# Designing a minibinder against a Haloarculaceae death domain-containing protein

The target is a death domain-containing protein from Haloarculaceae.

Target sequence: MDPLTPFDDDLIEQAAAEAGLDAVTLRERLVDHHDHAATTPGIDELVMEWRRFLPYEPLVERTADAYLLAVESSIWTEFGQQLSLSDTELRAIKSVHDAQARRVVDGSNFDGYDAMVLRR

Starting binder: SEKEAVLELRRELRRAIVEAVEAYREALRERGFSEEEVRALGAEAYKGLRPLANAIVQAYKAALRQ

Here is the predicted structure of the unmutated complex.
């Protein structure tokens, strides 16, 4: 059960190169984000919580492998804080999620929001 | 371990936020607010509570380092 199943390897490699990060490090940070969501409190529970309490519909698309979500930047900032990510690391993670989401659905689904992809 | 203790507090605070917002929504319903109003006011409370939980966790992490 690979938490990175929803992500194309070339997008991870490209984001690491653009950020000046080692690709292994970026993969580890992507796993850290997934594991945090999966343990506090769980992927399905988190998606249901956001659908219940956010003032908009965060669930853009449900695929076999993933939830595609539109979230406010403050939600990503909170993950960055909770995981003690550098600004560079957070931006790189967000860029992988954004690029992958845009391979699946039209980018207008994320106008005003940041994309997040959670493995289901 | 310290990591496990921090994660447990995060889970407890997340659950507490959900419970508080649900209680707020129910109080609003009892006062006759519409479901649209209940959803909007609940969302405002939810948004306000998330950073407070993170601050508590940061304080906890600092306390554990002593």
């Amino acid at each position: 059960m690979d938490p990175l199943t929803p992500f194309d390897d070339d997008l991870i490699e490209q984001a690491a190169a653009e950020a000046g990060l080692d690709a292994v490090t970026l993969r580890e940070r992507l796993v850290d984000h997934h594991d945090h969501a999966a343990t506090t409190p769980g992927i399905d529970e988190l998606v249901m919580e956001w659908r219940r309490f956010l003032p908009y519909e965060p669930l853009v698309e449900r695929t076999a492998d993933a939830y595609l979500l539109a979230v406010e930047s403050s939600i990503w900032t909170e993950f960055g804080q909770q995981l003690s990510l550098s600004d560079t690391e957070l931006r790189a993670i967000k860029s992988v999620h954004d690029a992958q989401a845009r391979r699946v659905v039209d980018g207008s689904n994320f106008d005003g929001y940041d994309a997040m992809v959670l493995r289901r | 371990s310290e990591k496990e203790a921090v994660l447990e507090l995060r889970r407890e605070l997340r659950r507490a936020i959900v419970e508080a917002v649900e209680a707020y929504r129910e109080a609003l319903r009892e006062r006759g607010f519409s479901e649209e109003e209940v959803r909007a006011l609940g969302a405002e409370a939810y948004k306000g509570l998330r950073p407070l939980a993170n601050a508590i966790v940061q304080a906890y992490k600092a306390a554990l380092r002593q």

Every structure here is computed, so each effect on binding is a prediction rather than a measurement.

## Step 1: Ala43Met

Q: Ala43, on the binder's second helix, rests against target Pro55. Is binding gained or reduced with Ala43Met?

A: Sharply reduced, by prediction, so the starting design remains the incumbent, the best so far. No reliable binding pose emerges. Methionine may be too long for the space beside Pro55.

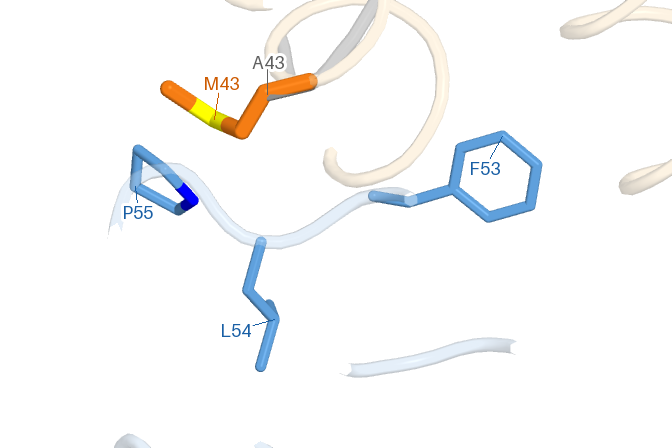
Ala43Met beside target Phe53, Leu54 and Pro55, with the old side chain gray, the new one orange and target residues blue. Throughout, dashed lines are the polar contacts of just the one model drawn; some don't hold up in repeat predictions, and the text doesn't count them.

## Step 2: Arg50His

Q: Binder Arg50 forms a salt bridge with target Glu78 and a hydrogen bond with Ser74. Should Arg50His go into affinity maturation?

A: No; predicted binding falls far below the incumbent's. The pose is uncertain, but histidine, shorter and mostly uncharged, probably cannot maintain the bridge.

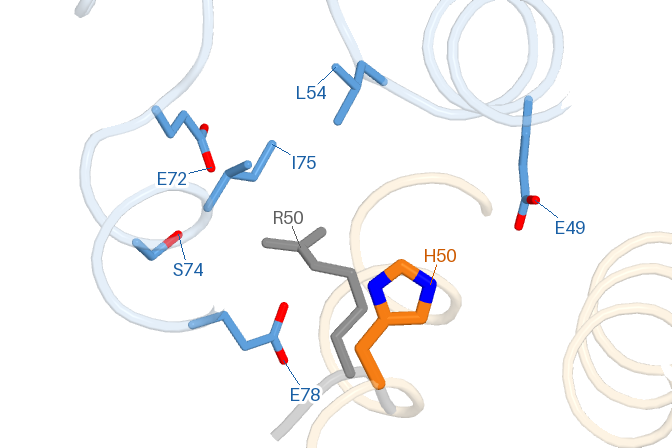
Arg50His near target Ser74, Ile75 and Glu78.

## Step 3: Tyr46Glu

Q: Binder Tyr46 hydrogen-bonds to target Glu49 and Trp50 and nestles against Phe53 and Leu54. Is Tyr46Glu good or bad news for binding?

A: Bad news: modelled binding suffers greatly, and no convincing complex forms. Glutamate removes the ring and would likely put negative charge beside Glu49.

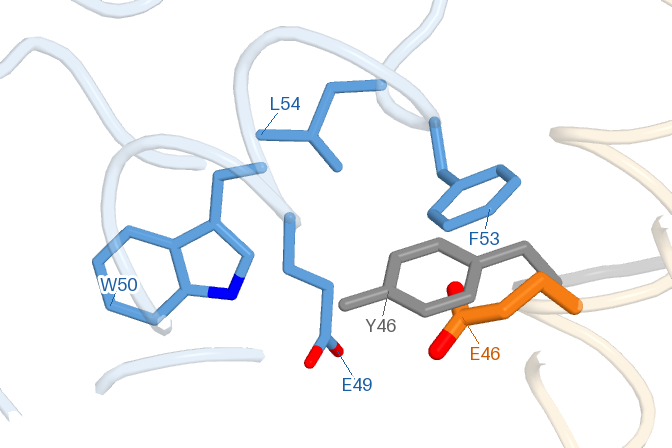
Tyr46Glu overlaid on the incumbent's pose, with target Glu49, Trp50, Phe53 and Leu54.

## Step 4: Arg50Lys

Q: Binder Arg50 engages target Glu78 and Ser74. Should Arg50Lys be adopted or avoided?

A: Avoided; predicted binding drops steeply, leaving the pose unresolved. Lysine keeps the positive charge, so this site seems to need arginine's reach or its broad, hydrogen-bonding tip too.

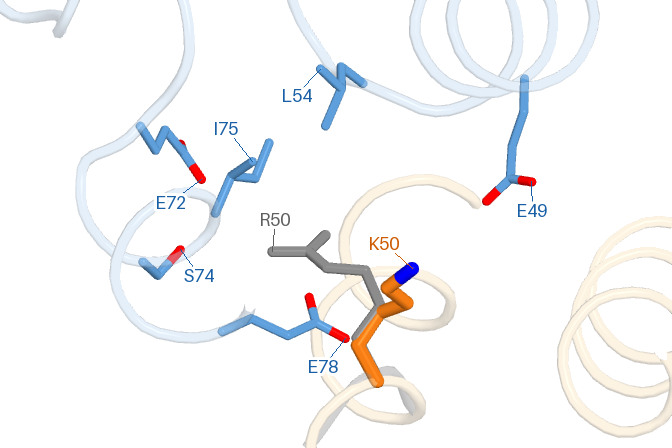
Arg50Lys near target Ser74, Ile75 and Glu78.

## Step 5: Arg10Gln, Tyr46Asn, Pro51His

Q: Binder Arg10 touches target His36, Thr40 and Gln82, Tyr46 meets the target's Trp50 patch, and Pro51 grazes target Glu78. Is binding gained or reduced with Arg10Gln, Tyr46Asn and Pro51His?

A: Greatly reduced in the prediction, with no dependable pose. Losing the tyrosine ring is a plausible cause, though the three effects cannot be separated.

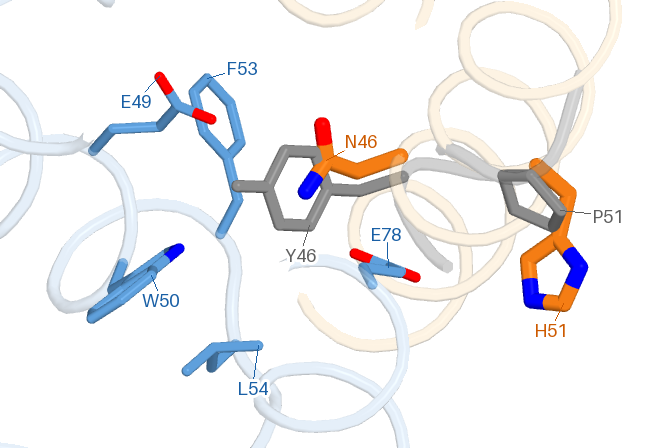
Tyr46Asn and Pro51His overlaid on the incumbent's pose, near target Trp50, Phe53 and Glu78.

## Step 6: Val18Ala, Glu22Tyr, Arg25Leu

Q: Binder Val18, Glu22 and Arg25 all contact target Phe53. Glu22 also pairs with target Arg52, whose backbone Arg25 hydrogen-bonds. Should Val18Ala, Glu22Tyr and Arg25Leu go forward?

A: No; they are expected to undermine binding severely. The binder's placement becomes unclear, perhaps because it gives up a salt bridge, a hydrogen bond and some packing together.

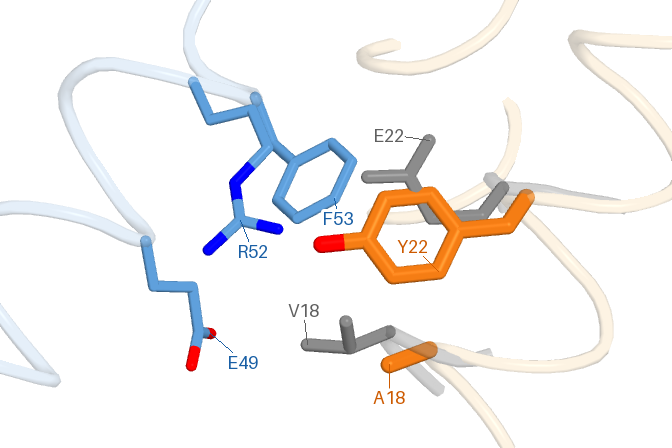
Glu22Tyr and Val18Ala overlaid on the incumbent's pose, with target Glu49, Arg52 and Phe53.

## Step 7: Glu22Tyr, Arg25Lys, Arg50Pro

Q: Binder Glu22 and Arg25 hold target Arg52 and Phe53, while Arg50 pairs with target Glu78. Are Glu22Tyr, Arg25Lys and Arg50Pro good or bad news?

A: Bad news: computed binding suffers heavily, and no trustworthy pose remains. Two salt-bridging side chains disappear, and proline may also distort the second helix.

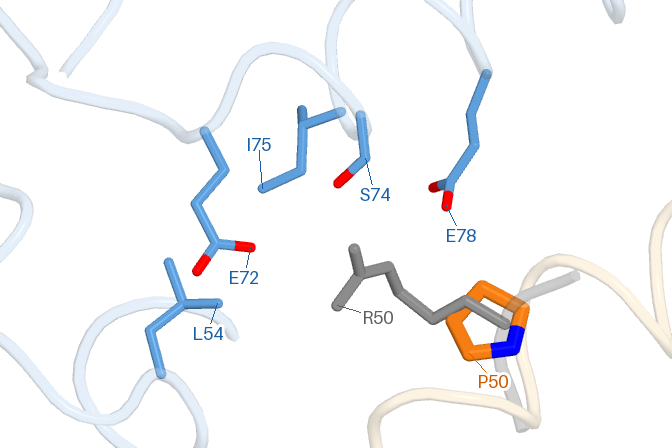
Arg50Pro overlaid on the incumbent's pose, near target Ser74, Ile75 and Glu78.

## Step 8: Asn54Leu

Q: Binder Asn54 hydrogen-bonds to target Gln81. Should Asn54Leu be adopted or avoided?

A: Avoided; predicted binding drops a long way. Leucine lies against target Glu78 and Gln82, while binder Arg10 gains a hydrogen bond to target His36 and binder Arg14 meets target Thr40. These additions apparently cannot repay swapping a hydrogen-bonding amide for a greasy group on a polar surface.

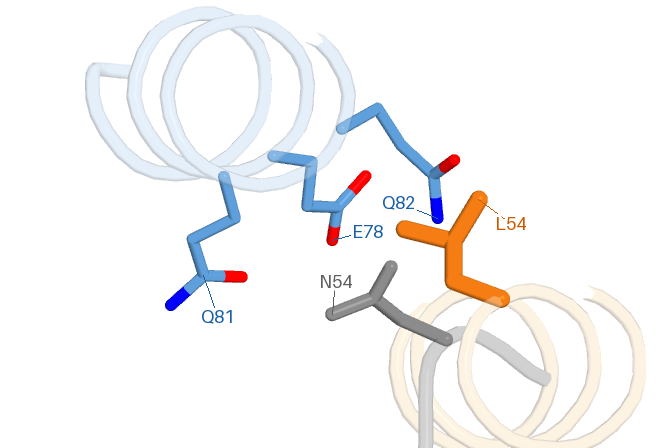
Asn54Leu beside target Glu78, Gln81 and Gln82.

## Step 9: Arg10Ala, Val18Glu, Arg25Thr

Q: Binder Arg10 sits against the target's Thr40 region, Val18 against target Glu49 and Phe53, and Arg25 against target Arg52 and Phe53. Is binding gained or reduced with Arg10Ala, Val18Glu and Arg25Thr?

A: Predicted binding is much reduced, and the pose is undetermined. Repulsion between the new glutamate and target Glu49 is one possible contributor.

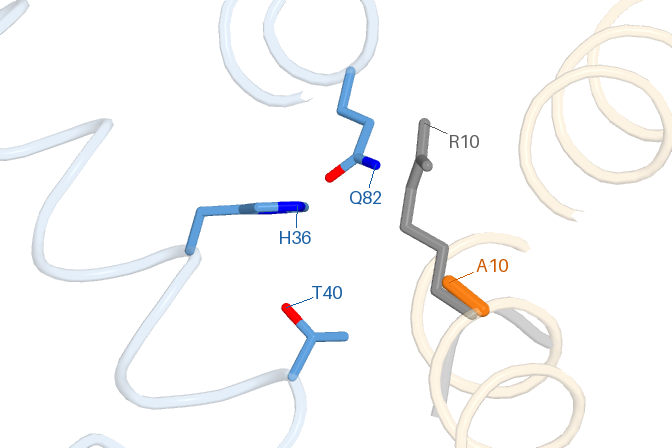
Arg10Ala overlaid on the incumbent's pose, with target His36, Thr40 and Gln82.

## Step 10: Ala43Trp, Tyr46Leu, Asn54Thr

Q: Binder Ala43, Tyr46 and Asn54 meet the target at Pro55, the Trp50 patch and Gln81, respectively. Should Ala43Trp, Tyr46Leu and Asn54Thr go into affinity maturation?

A: No; modelled binding is far weaker, with no settled pose. Tryptophan may crowd Pro55, and leucine cannot supply tyrosine's hydrogen bonds.

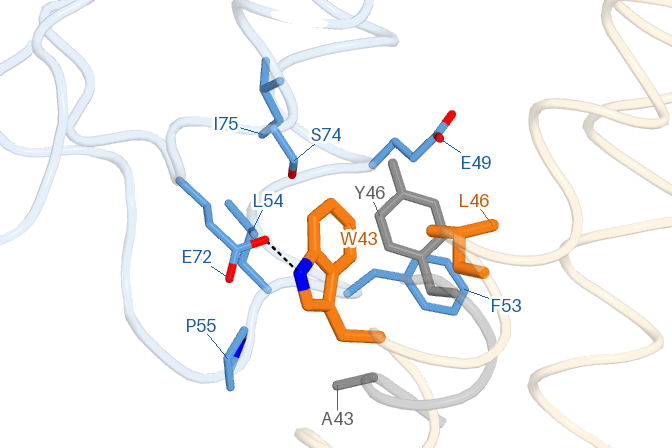
Ala43Trp and Tyr46Leu near target Glu49, Phe53, Leu54 and Pro55.

## Step 11: Arg11Lys, Arg50Gln

Q: Binder Arg11 hydrogen-bonds to the target's Thr39 backbone, and Arg50 bridges to target Glu78. Are Arg11Lys and Arg50Gln good or bad news?

A: Bad news: predicted binding falls substantially. Lys11 only brushes target Thr39 and Thr40, and Gln50 touches Glu78 without a salt bridge. Binder Tyr46 also loses its hydrogen bond to target Trp50. These losses probably outweigh a new contact between binder Leu7 and target Thr39.

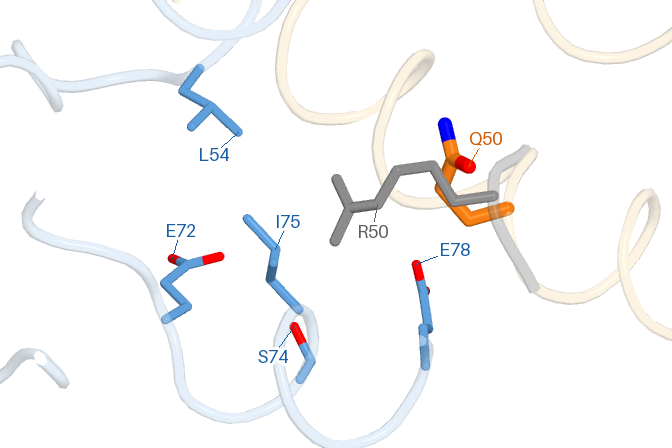
Arg50Gln near target Ser74, Ile75 and Glu78.

## Step 12: Ala43Gly

Q: Binder Ala43 leans on target Pro55. Should Ala43Gly be adopted or avoided?

A: Adopted; it boosts predicted binding and gives a new incumbent. Glycine only skims target Phe53, Leu54 and Pro55, while binder Lys47 now reaches Pro55. Removing the methyl may let the helix settle more comfortably, even though the hydrogen bonds to target Trp50 and Ser74 disappear.

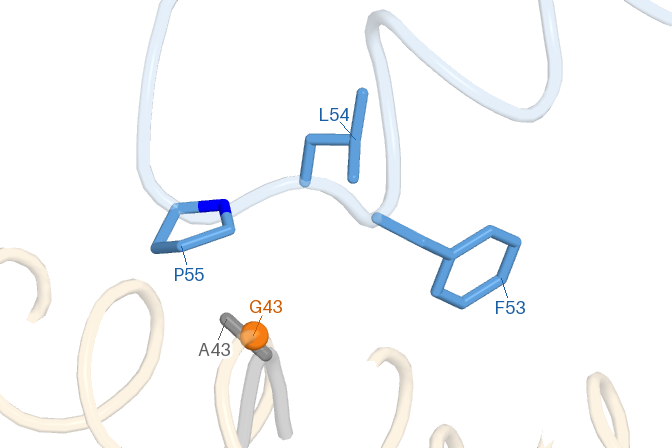
Ala43Gly beside target Phe53, Leu54 and Pro55.

## Step 13: Arg25Lys, Arg39Lys, Tyr46Leu

Q: Binder Arg25 hydrogen-bonds to the target backbone at Arg52, as Arg39 does at Leu54 and Tyr56. Binder Tyr46 still covers the target's Trp50 patch. Is binding gained or reduced with Arg25Lys, Arg39Lys and Tyr46Leu?

A: Markedly reduced, by prediction, without a credible pose. Replacing Tyr46 is again the likely culprit, though it is not isolated here.

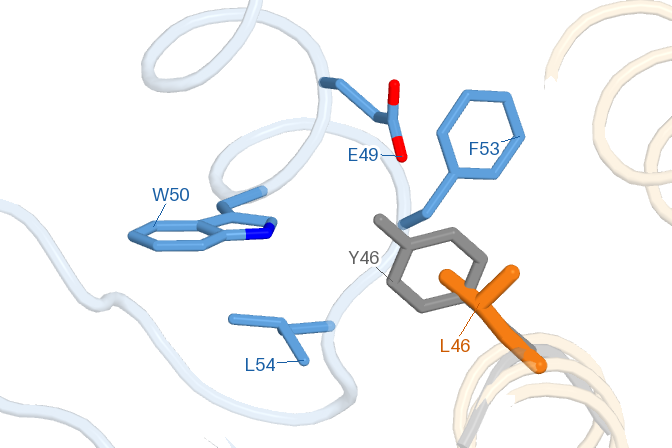
Tyr46Leu overlaid on the incumbent's pose, with target Glu49, Trp50, Phe53 and Leu54.

## Step 14: Arg10Ile, Val18Ile

Q: Binder Arg10 contacts target His36, Thr40 and Gln82, and Val18 contacts target Glu49 and Phe53. Should Arg10Ile and Val18Ile go forward?

A: Yes; computed binding improves, and both join the incumbent. Ile10 keeps Thr40 and Gln82, Ile18 keeps both partners, and new contacts include binder Lys47 with target Glu72 and binder Asn54 with target Glu78. Isoleucine may fit these surfaces more snugly, but neither mutation can claim the gain alone.

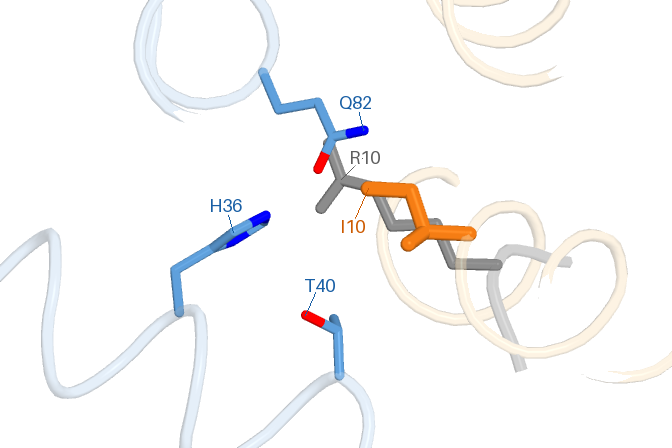
Arg10Ile beside target His36, Thr40 and Gln82.

## Step 15: Val21Thr, Arg25Val, Pro51Ala

Q: Binder Val21 and Arg25 touch target Phe53, Arg25 bonds to the target's Arg52 backbone, and Pro51 grazes target Glu78. Are Val21Thr, Arg25Val and Pro51Ala good or bad news?

A: Neutral news: predicted binding is about the same, and the incumbent stays. Thr21 and Ala51 behave like their predecessors, while Val25 makes no lasting target contact. Removing a positive charge near Arg52, which binder Glu22 now presses against, may offset the lost bond.

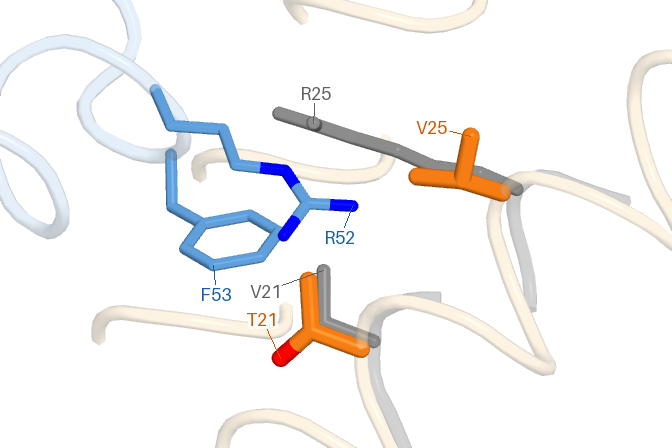
Arg25Val and Val21Thr beside target Arg52 and Phe53.

## Step 16: Arg25Met, Gly43Ala, Pro51Leu

Q: Binder Arg25 engages target Arg52 and Phe53, Gly43 skims target Phe53 and Pro55, and Pro51 brushes target Glu78. Should Arg25Met, Gly43Ala and Pro51Leu be adopted or avoided?

A: Avoided; expected binding drops. The new side chains meet Phe53, Pro55 and Glu78, respectively, but the binder shifts, its Ile10 leaving target Gln82 and its Arg11 leaving target Thr39 and Thr40. The restored methyl at position 43 may contribute, consistent with step 12.

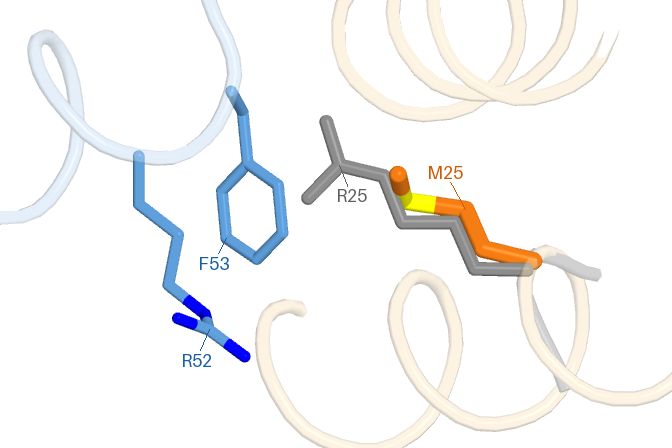
Arg25Met beside target Arg52 and Phe53.

## Step 17: Ile10Leu, Tyr46Phe, Lys47Arg

Q: Binder Ile10 touches target Thr40 and Gln82, Tyr46 hydrogen-bonds to target Glu49, and Lys47 bridges to target Glu72. Is binding gained or reduced with Ile10Leu, Tyr46Phe and Lys47Arg?

A: Strongly reduced in the prediction, with no clear pose despite three conservative swaps. Phenylalanine lacks the hydroxyl that bonds to Glu49, which may matter, but the other mutations could share the blame.

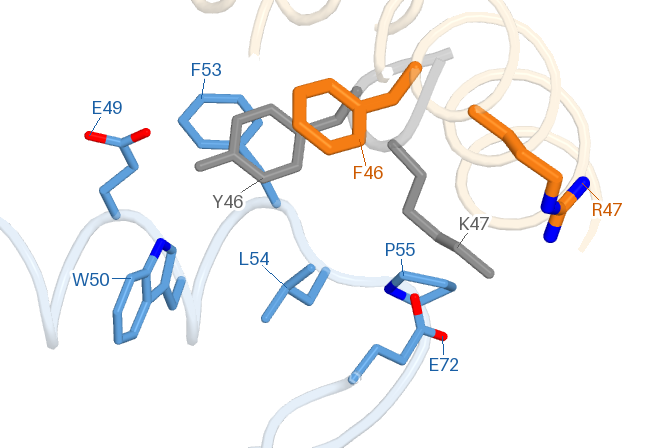
Tyr46Phe and Lys47Arg overlaid on the incumbent's pose, near target Glu49, Trp50, Pro55 and Glu72.

## Step 18: Arg39Lys, Pro51Glu, Gln58Met

Q: Binder Arg39 now hydrogen-bonds to the target's Arg51 backbone, Pro51 grazes target Glu78, and Gln58 rests on target Gln81. Should Arg39Lys, Pro51Glu and Gln58Met go into affinity maturation?

A: Yes; predicted binding rises, and all three enter the incumbent. Lys39 bonds to the target's Leu54 backbone instead, while Glu51 and Met58 keep their predecessors' contacts. The contacts do not clearly explain the gain; removing a proline may steady the helix.

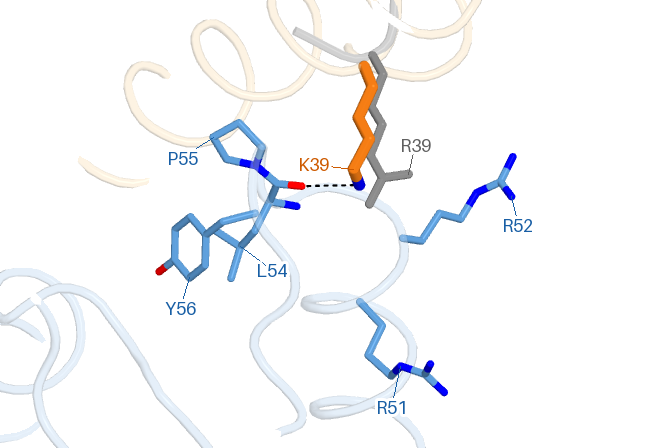
Arg39Lys near target Arg51, Leu54 and Tyr56.

## Step 19: Leu7Tyr

Q: Binder Leu7 makes only glancing contact with target His36, Thr39 and Thr40. Is Leu7Tyr good or bad news?

A: Neutral news: modelled binding is about the same, so the incumbent stays. Tyrosine lies against all three and hydrogen-bonds to His36, perhaps gaining only enough to pay for displacing water from this polar surface.

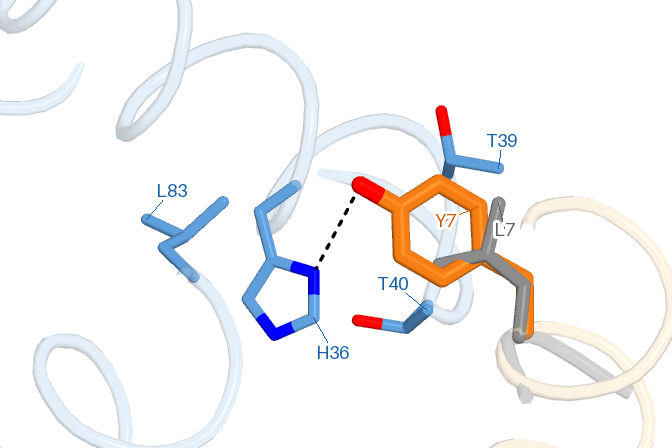
Leu7Tyr beside target His36, Thr39 and Thr40.

## The resulting design

The incumbent from step 18 is the overall best, with far better predicted binding than the start. It carries Arg10Ile, Val18Ile, Arg39Lys, Ala43Gly, Pro51Glu and Gln58Met.

Final binder: SEKEAVLELIRELRRAIIEAVEAYREALRERGFSEEEVKALGGEAYKGLRELANAIVMAYKAALRQ

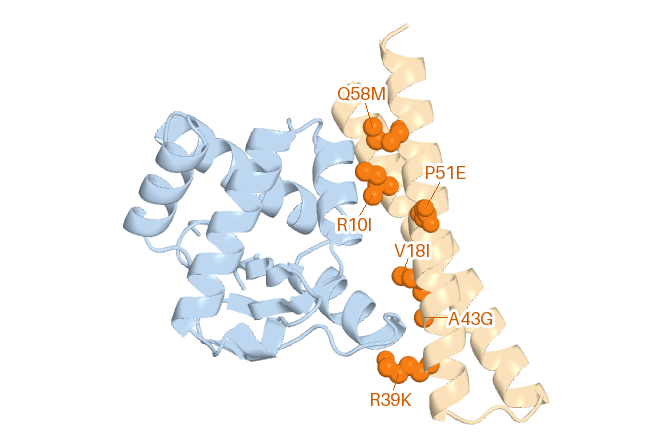
The final complex, with the target pale blue, the binder pale orange and side chains that differ from the start as orange spheres.

## What this target wants

The predictions favor a binder that surrounds target Phe53, here using Ile18, Val21, Glu22, Arg25 and Tyr46. Tyrosine at 46 supplies both a ring and a hydrogen bond to target Glu49, and every design replacing it fares far worse, although only glutamate is tested alone. Nearby, position 43 does best as glycine.

Complementary charges ring this core: binder Arg14, Glu22, Lys47 and Arg50 pair with target Glu49, Arg52, Glu72 and Glu78, respectively. At 50, even lysine is a poor substitute. Binder Asn54 suits the target's polar Gln81 and Gln82, while binder Arg11, Lys39 and Lys61 hydrogen-bond to the target backbone. Isoleucines at 10 and 18 are favored as a pair, and positions 7, 21, 25 and 51 tolerate some change.

The predictions argue against bulk at 43, replacing Tyr46 or Arg50, and a greasy leucine at 54. They also caution against chasing extra contacts at the expense of well-matched polar ones.